Biochemist: This site on a TetR family transcriptional regulator mixes greasy helical surface with charged side chains. How does a small protein cover the first while accommodating the second?

The target sequence is: MQQETKSRDTKGDIHRAALELFSSQGYEKTSLREIAEQVGITKASLYYHYSSKQDLLKAIIGTFFDDLYAMFQRVDTVPWSPEAERELLAAYLDVVITHRATGPTVLRDIAAVLAAFGDDLGELIERSRRFQLWLAGPDPSPRDRVIATAAVEVVGAVFSAGLEPAQLSDAEFHQTLLEAATAVLTGRRNVPS

The starting minibinder is: MRSRFSEKELERIIRKLENHPEYRAYQRRYDRNGGPVGWSEFQRKNARILRELYDQEERERDD

Computed backbone of the complex, before any changes:
């Protein structure tokens, strides 16, 4: 049987090696030569794909930022409702889980990310803030805002080292975190009595 | 759409961020923990630090 798609995925290998090195030793301490060595290619071969470390960083993180931007734009066009809240929370969680290998680099080296993405990083941070406020609902109390922050922390647990339980599939992990974050938002506005 | 800051302005913001005590403390905590220290803390601190640096740069532009 012939396998017509059995070509080497050199760009994918470069991205994986770069993420491993960036997250373990930091962006600044990682060289293109180290990345090429880990992939098993020459530095010249790496330059064929990416002309700088910053171009490589842009390629790795760009898809994550594009997906975040697309998700956050929905806040501008979707009126708040309990159903919309759950939908957008699920969409946000899906983006975060899909890109969980990229998160550590972004979290550690935001200065390098700012250098690579400029105003786009600031815009994403502002849109994330607006999304968190939107999750608190219309006319939110201070308590509603604290609860929305707590729900976002549940989603952010994806990035915690060692959280991913070995016995859950990705689908089970997504559903479990979505249920937890949803429970925080919908059932936690109980009046003390 | 026009960028909020020129390349020179962004370079100054980046340099100030790289030397910012809270940013550097966050990086040290990350390295000690072997990973991220919290999503919401990351968002709040980084958003505040960047907003402060952006505001400072805009004030210097007006001078």

Structural biologist: Each trial probes that by mutating the template, meaning the best design so far, and only an improvement replaces it. All structures and outcomes here are computed predictions rather than measurements, so real binding may differ.

Biochemist: Is S3K an improvement or a regression over the starting design?

Structural biologist: A predicted improvement, so it becomes the template. Ser3, in the binder's opening loop, only grazes target Asp119, and Lys3 does the same. A positive charge near that acid may help, but the contacts don't explain the gain. Elsewhere, binder Glu18 and Asn46 actually lose their packing against the target.

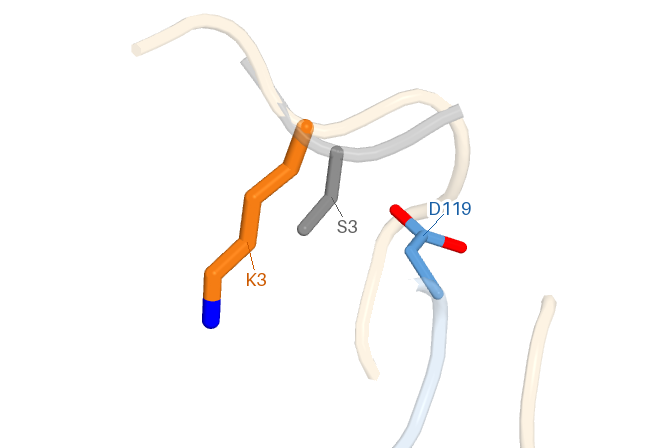
S3K is shown near target Asp119, with the old side chain gray, the new one orange and the target residue blue. Throughout, dashed lines are the polar contacts of just the one model drawn; the text follows the consensus of the predictions, so the two can differ.

Biochemist: Does Q27K weaken or strengthen binding?

Structural biologist: It is predicted to weaken it, and the template stays. Gln27, in binder helix 2, hydrogen-bonds to target Asp109 and the backbone of target Arg108. Lysine gives up those bonds and puts a positive charge beside that arginine, and both effects probably hurt.

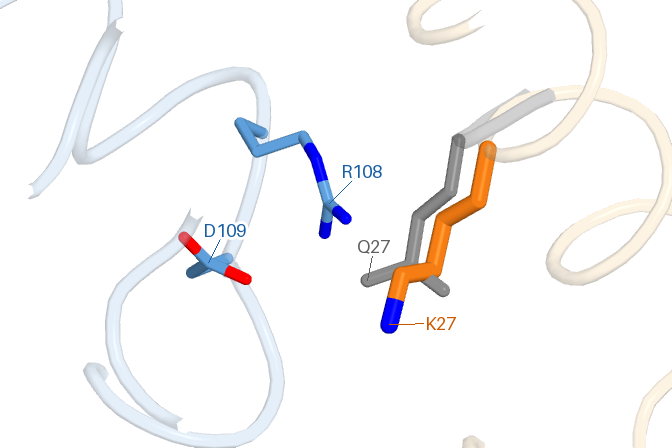
Q27K is shown with target Arg108 and Asp109.

Biochemist: If W39F were made, would binding suffer?

Structural biologist: No, it is expected to hold steady, so the template keeps Trp39. This helix 3 residue lies against target Leu107, Gly156 and Phe159 and hydrogen-bonds to target Tyr92. Phenylalanine preserves the packing without the bond, which suggests that the packing matters more.

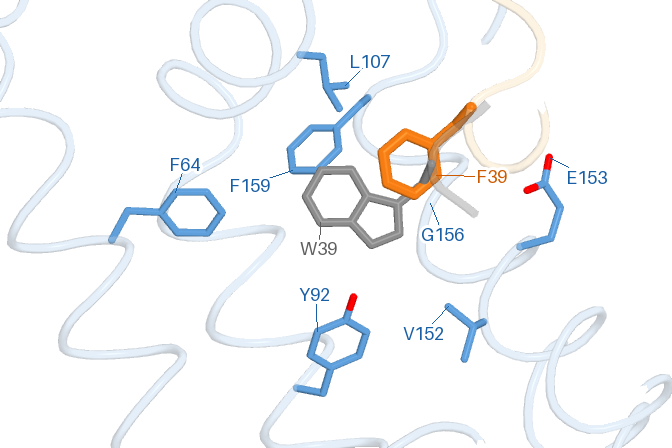
W39F is shown among target residues including Tyr92, Leu107, Gly156 and Phe159.

Biochemist: Is I14V/Y23L/Q43R an improvement or a regression?

Structural biologist: An improvement in the model, and all three carry forward. In binder helix 1, Val14 retains isoleucine's contacts with target Leu114 and Ala115 and adds Ala111. In helix 2, Leu23 merely brushes target Ile110, giving up tyrosine's packing and hydrogen bonds to the backbone at Ile110 and Ala111. In helix 3, Arg43 trades glutamine's hydrogen bond to target Ser128 for a salt bridge with Glu153. That charge pairing could offset the losses, but no mutation here can take sole credit.

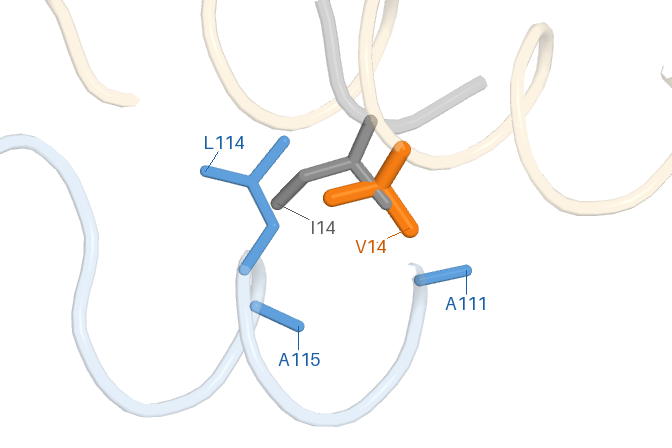
I14V is shown with target Ala111, Leu114 and Ala115.

Biochemist: On this new template, does W39F weaken or strengthen binding?

Structural biologist: Neither; predicted binding is steady, and Trp39 stays. Here the tryptophan meets target Gly103, Leu107, Gly156 and Phe159. The smaller ring lets go of the glycines but holds the leucine and phenylalanine, apparently at little cost.

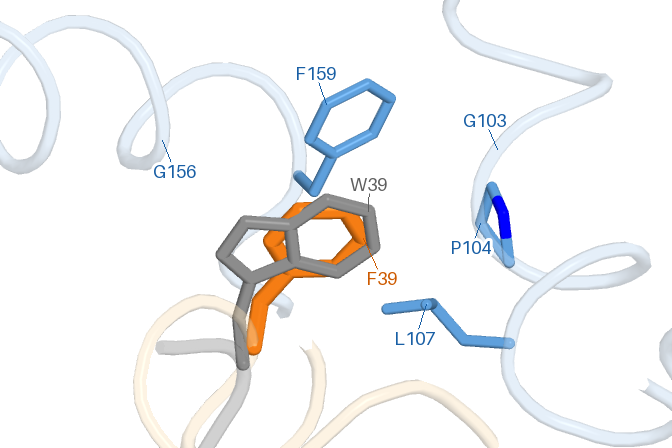
W39F is shown with target Gly103, Pro104, Leu107, Gly156 and Phe159.

Biochemist: Would binding suffer with L17W?

Structural biologist: Yes, severely by the prediction, so it is dropped. Leu17, in binder helix 1, nestles against target Ala111 and Leu114. Tryptophan may be too bulky there, but this variant cannot be placed reliably on the target, so its contacts are unknown.

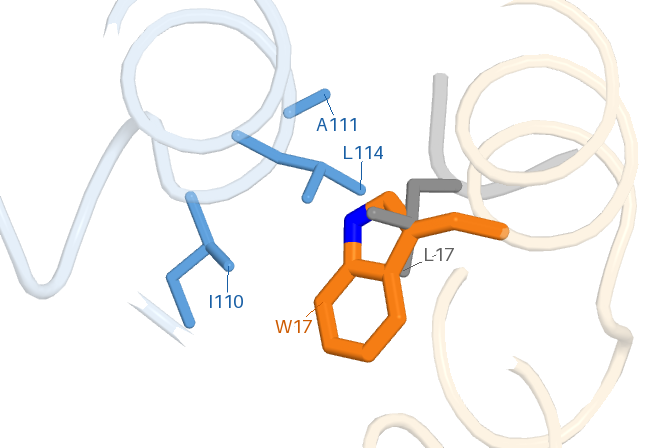
L17W is shown with target Ile110, Ala111 and Leu114.

Biochemist: Is W39M/R43N/R51M a step forward or back?

Structural biologist: A predicted step back, leaving the template unchanged. All three sit in binder helix 3. Met39 keeps target Leu107 and Phe159 but loses the glycines, while Asn43 forfeits the salt bridge to target Glu153 and only skims Leu107. Met51 removes a positive charge near target Arg129 and settles against Gly122 and Ile125. That looks helpful, so losing the bridge or the aromatic ring may outweigh it.

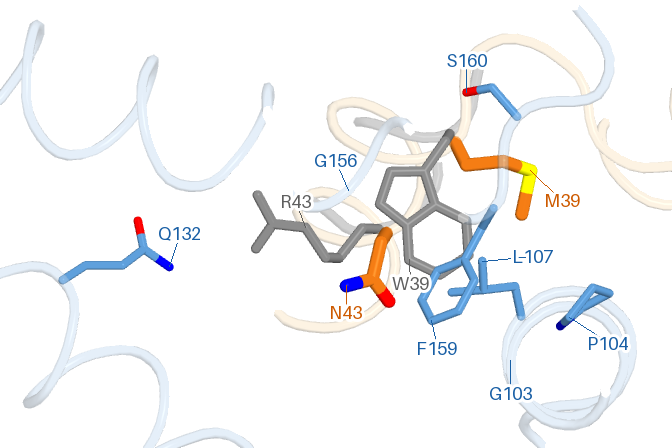
W39M/R43N is shown among target residues including Leu107, Gln132 and Phe159.

Biochemist: Does P36E/V37R/E58R weaken or strengthen binding?

Structural biologist: It greatly weakens modelled binding and is discarded. Pro36, in the binder loop before helix 3, rests against target Pro104 and Phe159, whereas glutamate meets Gly162 instead. Binder positions 37, in that loop, and 58, in helix 3, have no stable target contact before or after. Losing proline's nonpolar fit is a plausible cause, and new salt bridges from binder Arg4 to target Asp119 and Asp120 don't rescue the combination.

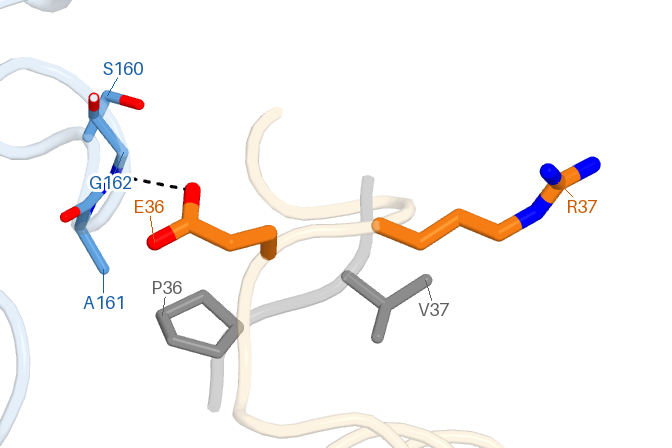
P36E/V37R is shown near target Ser160, Ala161 and Gly162, with the old binder laid onto the new pose.

Biochemist: If W39F/L50I/Y54F were made, would binding suffer?

Structural biologist: No, it is predicted to improve, and this becomes the template. Along binder helix 3, Phe39 keeps target Gly103, Leu107 and Phe159 but loses Gly156. Ile50 reaches target Ile110 and Ile125, where leucine meets Leu121. Phe54 keeps tyrosine's contact with target Gly122 and adds Leu114. Since W39F alone is neutral on earlier templates, I suspect better hydrophobic coverage from the other mutations, though neither is isolated.

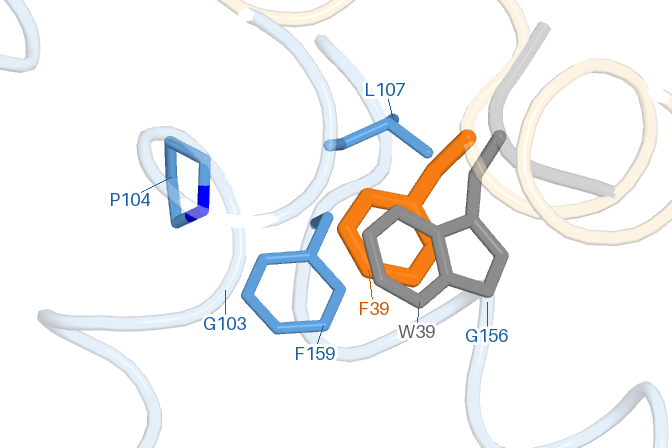
W39F is shown with target Gly103, Pro104, Leu107, Gly156 and Phe159.

Biochemist: Is Q27K/G35P/N46A an improvement or a regression?

Structural biologist: A computed regression, so none is kept. Binder Lys27 still lies against target Arg108, but loses the bond to its backbone and brings like charges together. In the binder loop, Pro35 reaches target Pro104, where glycine has no lasting contact. In helix 3, Ala46 gives up asparagine's hydrogen bond to the backbone of target Leu107 and its packing with Ile110. The lost backbone bonds may contribute.

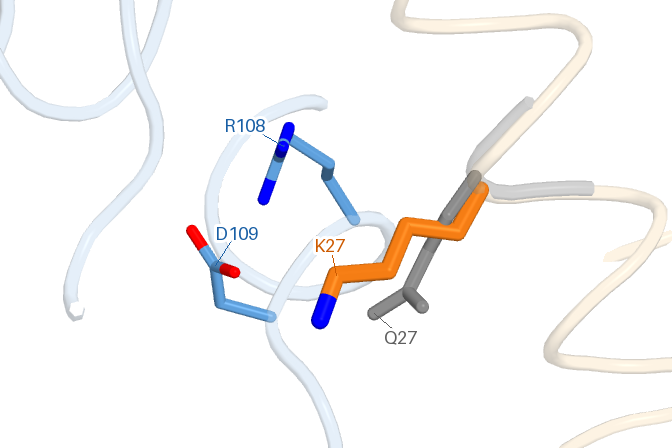
Q27K is shown with target Arg108 and Asp109.

Biochemist: Does P36E alone weaken or strengthen binding?

Structural biologist: It sharply weakens predicted binding, so Pro36 stays. Proline sits against target Pro104, while glutamate finds no stable partner. Binder Gln27 also loses packing with target Arg108, and binder Tyr30 loses its hold on target Ser23. I infer that proline supplies both a nonpolar contact and a loop shape that positions helix 2.

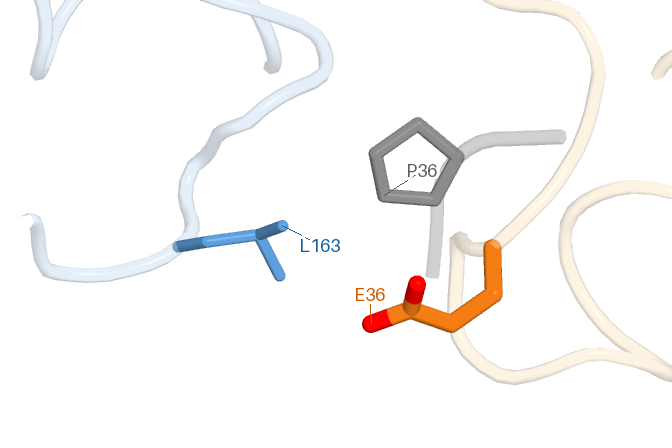
P36E is shown near target Leu163, with the old binder laid onto the new pose.

Biochemist: Would binding suffer with K3R/L10Y/F39W?

Structural biologist: Yes, it is expected to, and the template stands. Binder Arg3, like lysine, only grazes target Asp119. Tyr10, in helix 1, keeps leucine's contact with target Gly118 and adds hydrogen bonds to Asp119, while Trp39 exchanges target Gly103 for Gly156. However, binder Phe5 and Asn46 lose their hydrogen bonds to the target, and binder Ile50 leaves target Ile110. The new bonds may come at the expense of the wider fit.

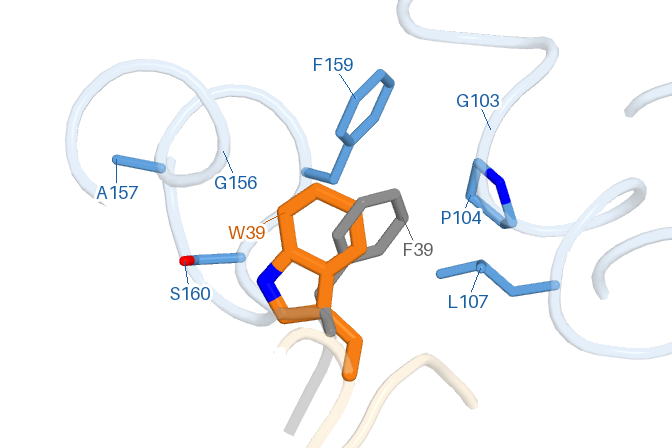
F39W is shown among target residues including Gly103, Leu107, Gly156 and Phe159.

Biochemist: Is K3N/Y30E/P36V an improvement or a regression?

Structural biologist: A large predicted regression, and it is set aside. Tyr30, in binder helix 2, fits against target Ser23, Pro104 and Arg108 and hydrogen-bonds to that serine's backbone. Glutamate keeps none of this, despite the nearby arginine. Binder Val36 loses target Pro104 and only brushes Ala161, while Asn3 remains marginal at target Asp119. Uncovering the patch around target Pro104 is the likely trouble.

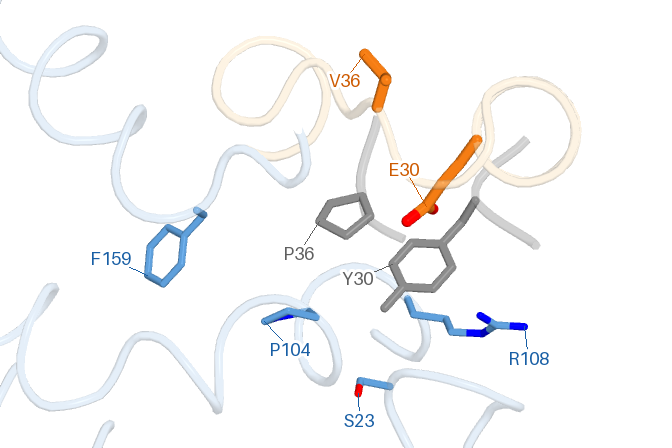
Y30E/P36V is shown with target Ser23, Pro104, Arg108 and Phe159.

Biochemist: Does F5N/A47Y/F54S weaken or strengthen binding?

Structural biologist: It weakens it greatly in the model, so nothing carries forward. In the binder's opening loop, Asn5 keeps the backbone bond to target Asp119 and adds a side-chain bond. In helix 3, Tyr47 leans on target Ile125 and Arg129, where alanine scarcely reaches Ile125. But Ser54 abandons phenylalanine's contacts with target Leu114 and Gly122, and binder Arg44 loses its salt bridge to target Glu153. Lost hydrophobic cover, added bulk at position 47, or both could be responsible.

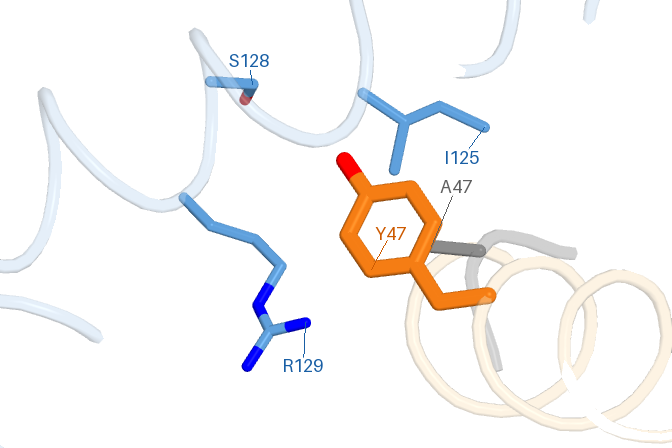
A47Y is shown with target Ile125, Ser128 and Arg129.

Biochemist: If Y26I/Q27M/A47W were made, would binding suffer?

Structural biologist: Yes, the predicted loss is large, and the template holds. In binder helix 2, Ile26 loses tyrosine's contact with target Leu107, and Met27 touches target Arg108 but cannot bond to its backbone as glutamine does. Binder Trp47 reaches further than alanine, to target Ile110, Leu121 and Ile125, yet binder Tyr30 slips from target Ser23. Extra hydrophobic contact apparently cannot make up for disturbing helix 2, and the bulk may itself hurt.

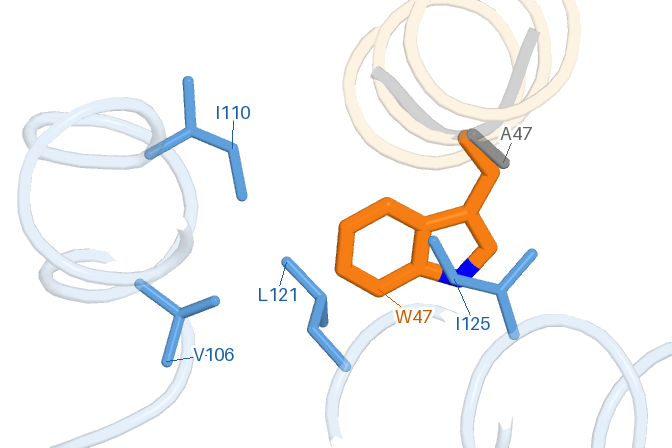
A47W is shown with target Val106, Ile110, Leu121 and Ile125.

Biochemist: Is R15E/Y26K/F39W a gain or a loss?

Structural biologist: A large computed loss, so it is dropped. Binder position 15, in helix 1, has no lasting target contact either way. Trp39 keeps phenylalanine's partners and adds target Gly156, but Lys26 loses tyrosine's packing against target Leu107. Binder Leu23, Tyr30 and Pro36 shed contacts too. Both combinations that replace Tyr26 fare badly, which implicates it without proving the case.

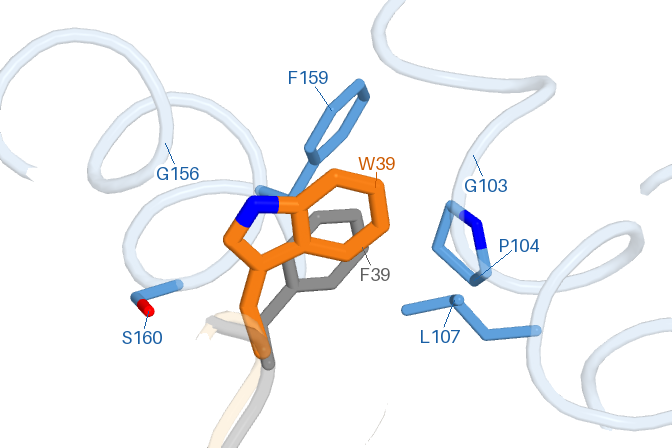
F39W is shown among target residues including Gly103, Leu107, Gly156 and Phe159.

Biochemist: Does G35P alone weaken or strengthen binding?

Structural biologist: It is predicted to weaken it, so Gly35 stays. The new proline gains a contact with target Pro104 that glycine lacks, but binder Pro36 loses that same partner. Binder Tyr30 and Ile50 also lose packing against target Ser23 and Ile110, respectively. The loop may need backbone angles that glycine allows and proline forbids.

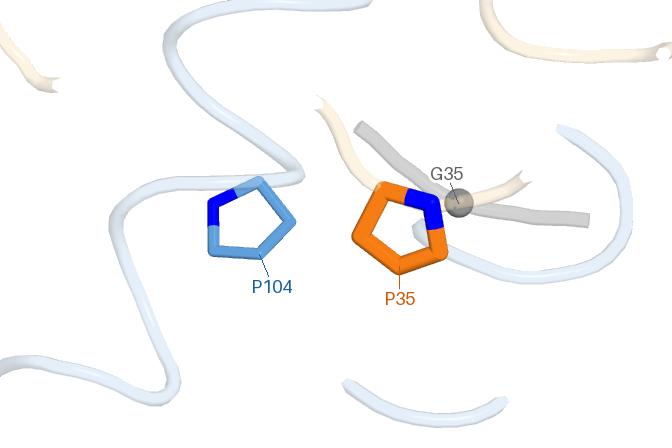
G35P is shown with target Pro104.

Biochemist: Which design comes out best overall?

Structural biologist: The one carrying S3K/I14V/Y23L/W39F/Q43R/L50I/Y54F. It is predicted to bind far better than the start, with a confidently modelled interface.

Its sequence is: MRKRFSEKELERIVRKLENHPELRAYQRRYDRNGGPVGFSEFRRKNARIIRELFDQEERERDD

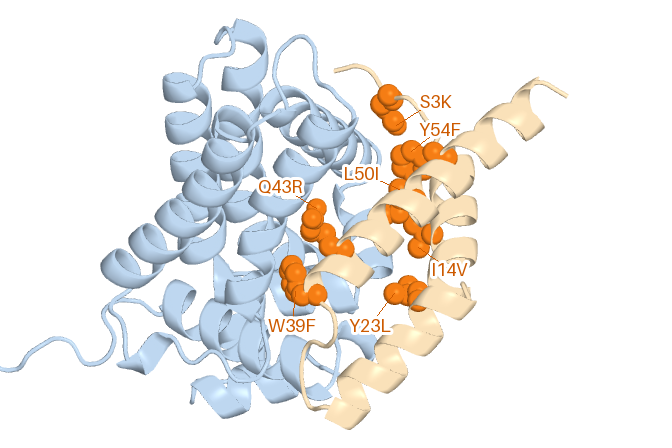
The final complex is shown with the target pale blue, the binder pale orange and side chains that differ from the start as orange spheres.

Biochemist: So what does this target want from a binder?

Structural biologist: The predictions favor medium-sized aliphatic residues, binder Val14, Leu17, Leu23 and Ile50, together with Phe54, over the target surface around Ile110, Leu114 and Ile125. They favor aromatic rings at binder positions 26, 30 and 39 around target Pro104, Leu107 and Phe159, supported by the binder's Gly35 and Pro36. Phenylalanine and tryptophan perform alike at position 39 when exchanged alone.

Polar partners complete the fit. Binder Gln27 and Asn46 bond to the target backbone, binder Asp31 pairs with target Arg108, and the backbone of the binder's opening loop holds target Asp119, with lysine preferred to serine at position 3. In the final model, target Glu153 is engaged by binder Ser40 and Arg44, rather than Arg43.

Single mutations argue against tryptophan at binder position 17, lysine at 27, proline at 35 and glutamate at 36. Combinations warn, less decisively, against large rings at 47 and against removing those at 26, 30 or 54. Above all, the predictions favor keeping this broad fit intact over adding a local contact that disturbs it.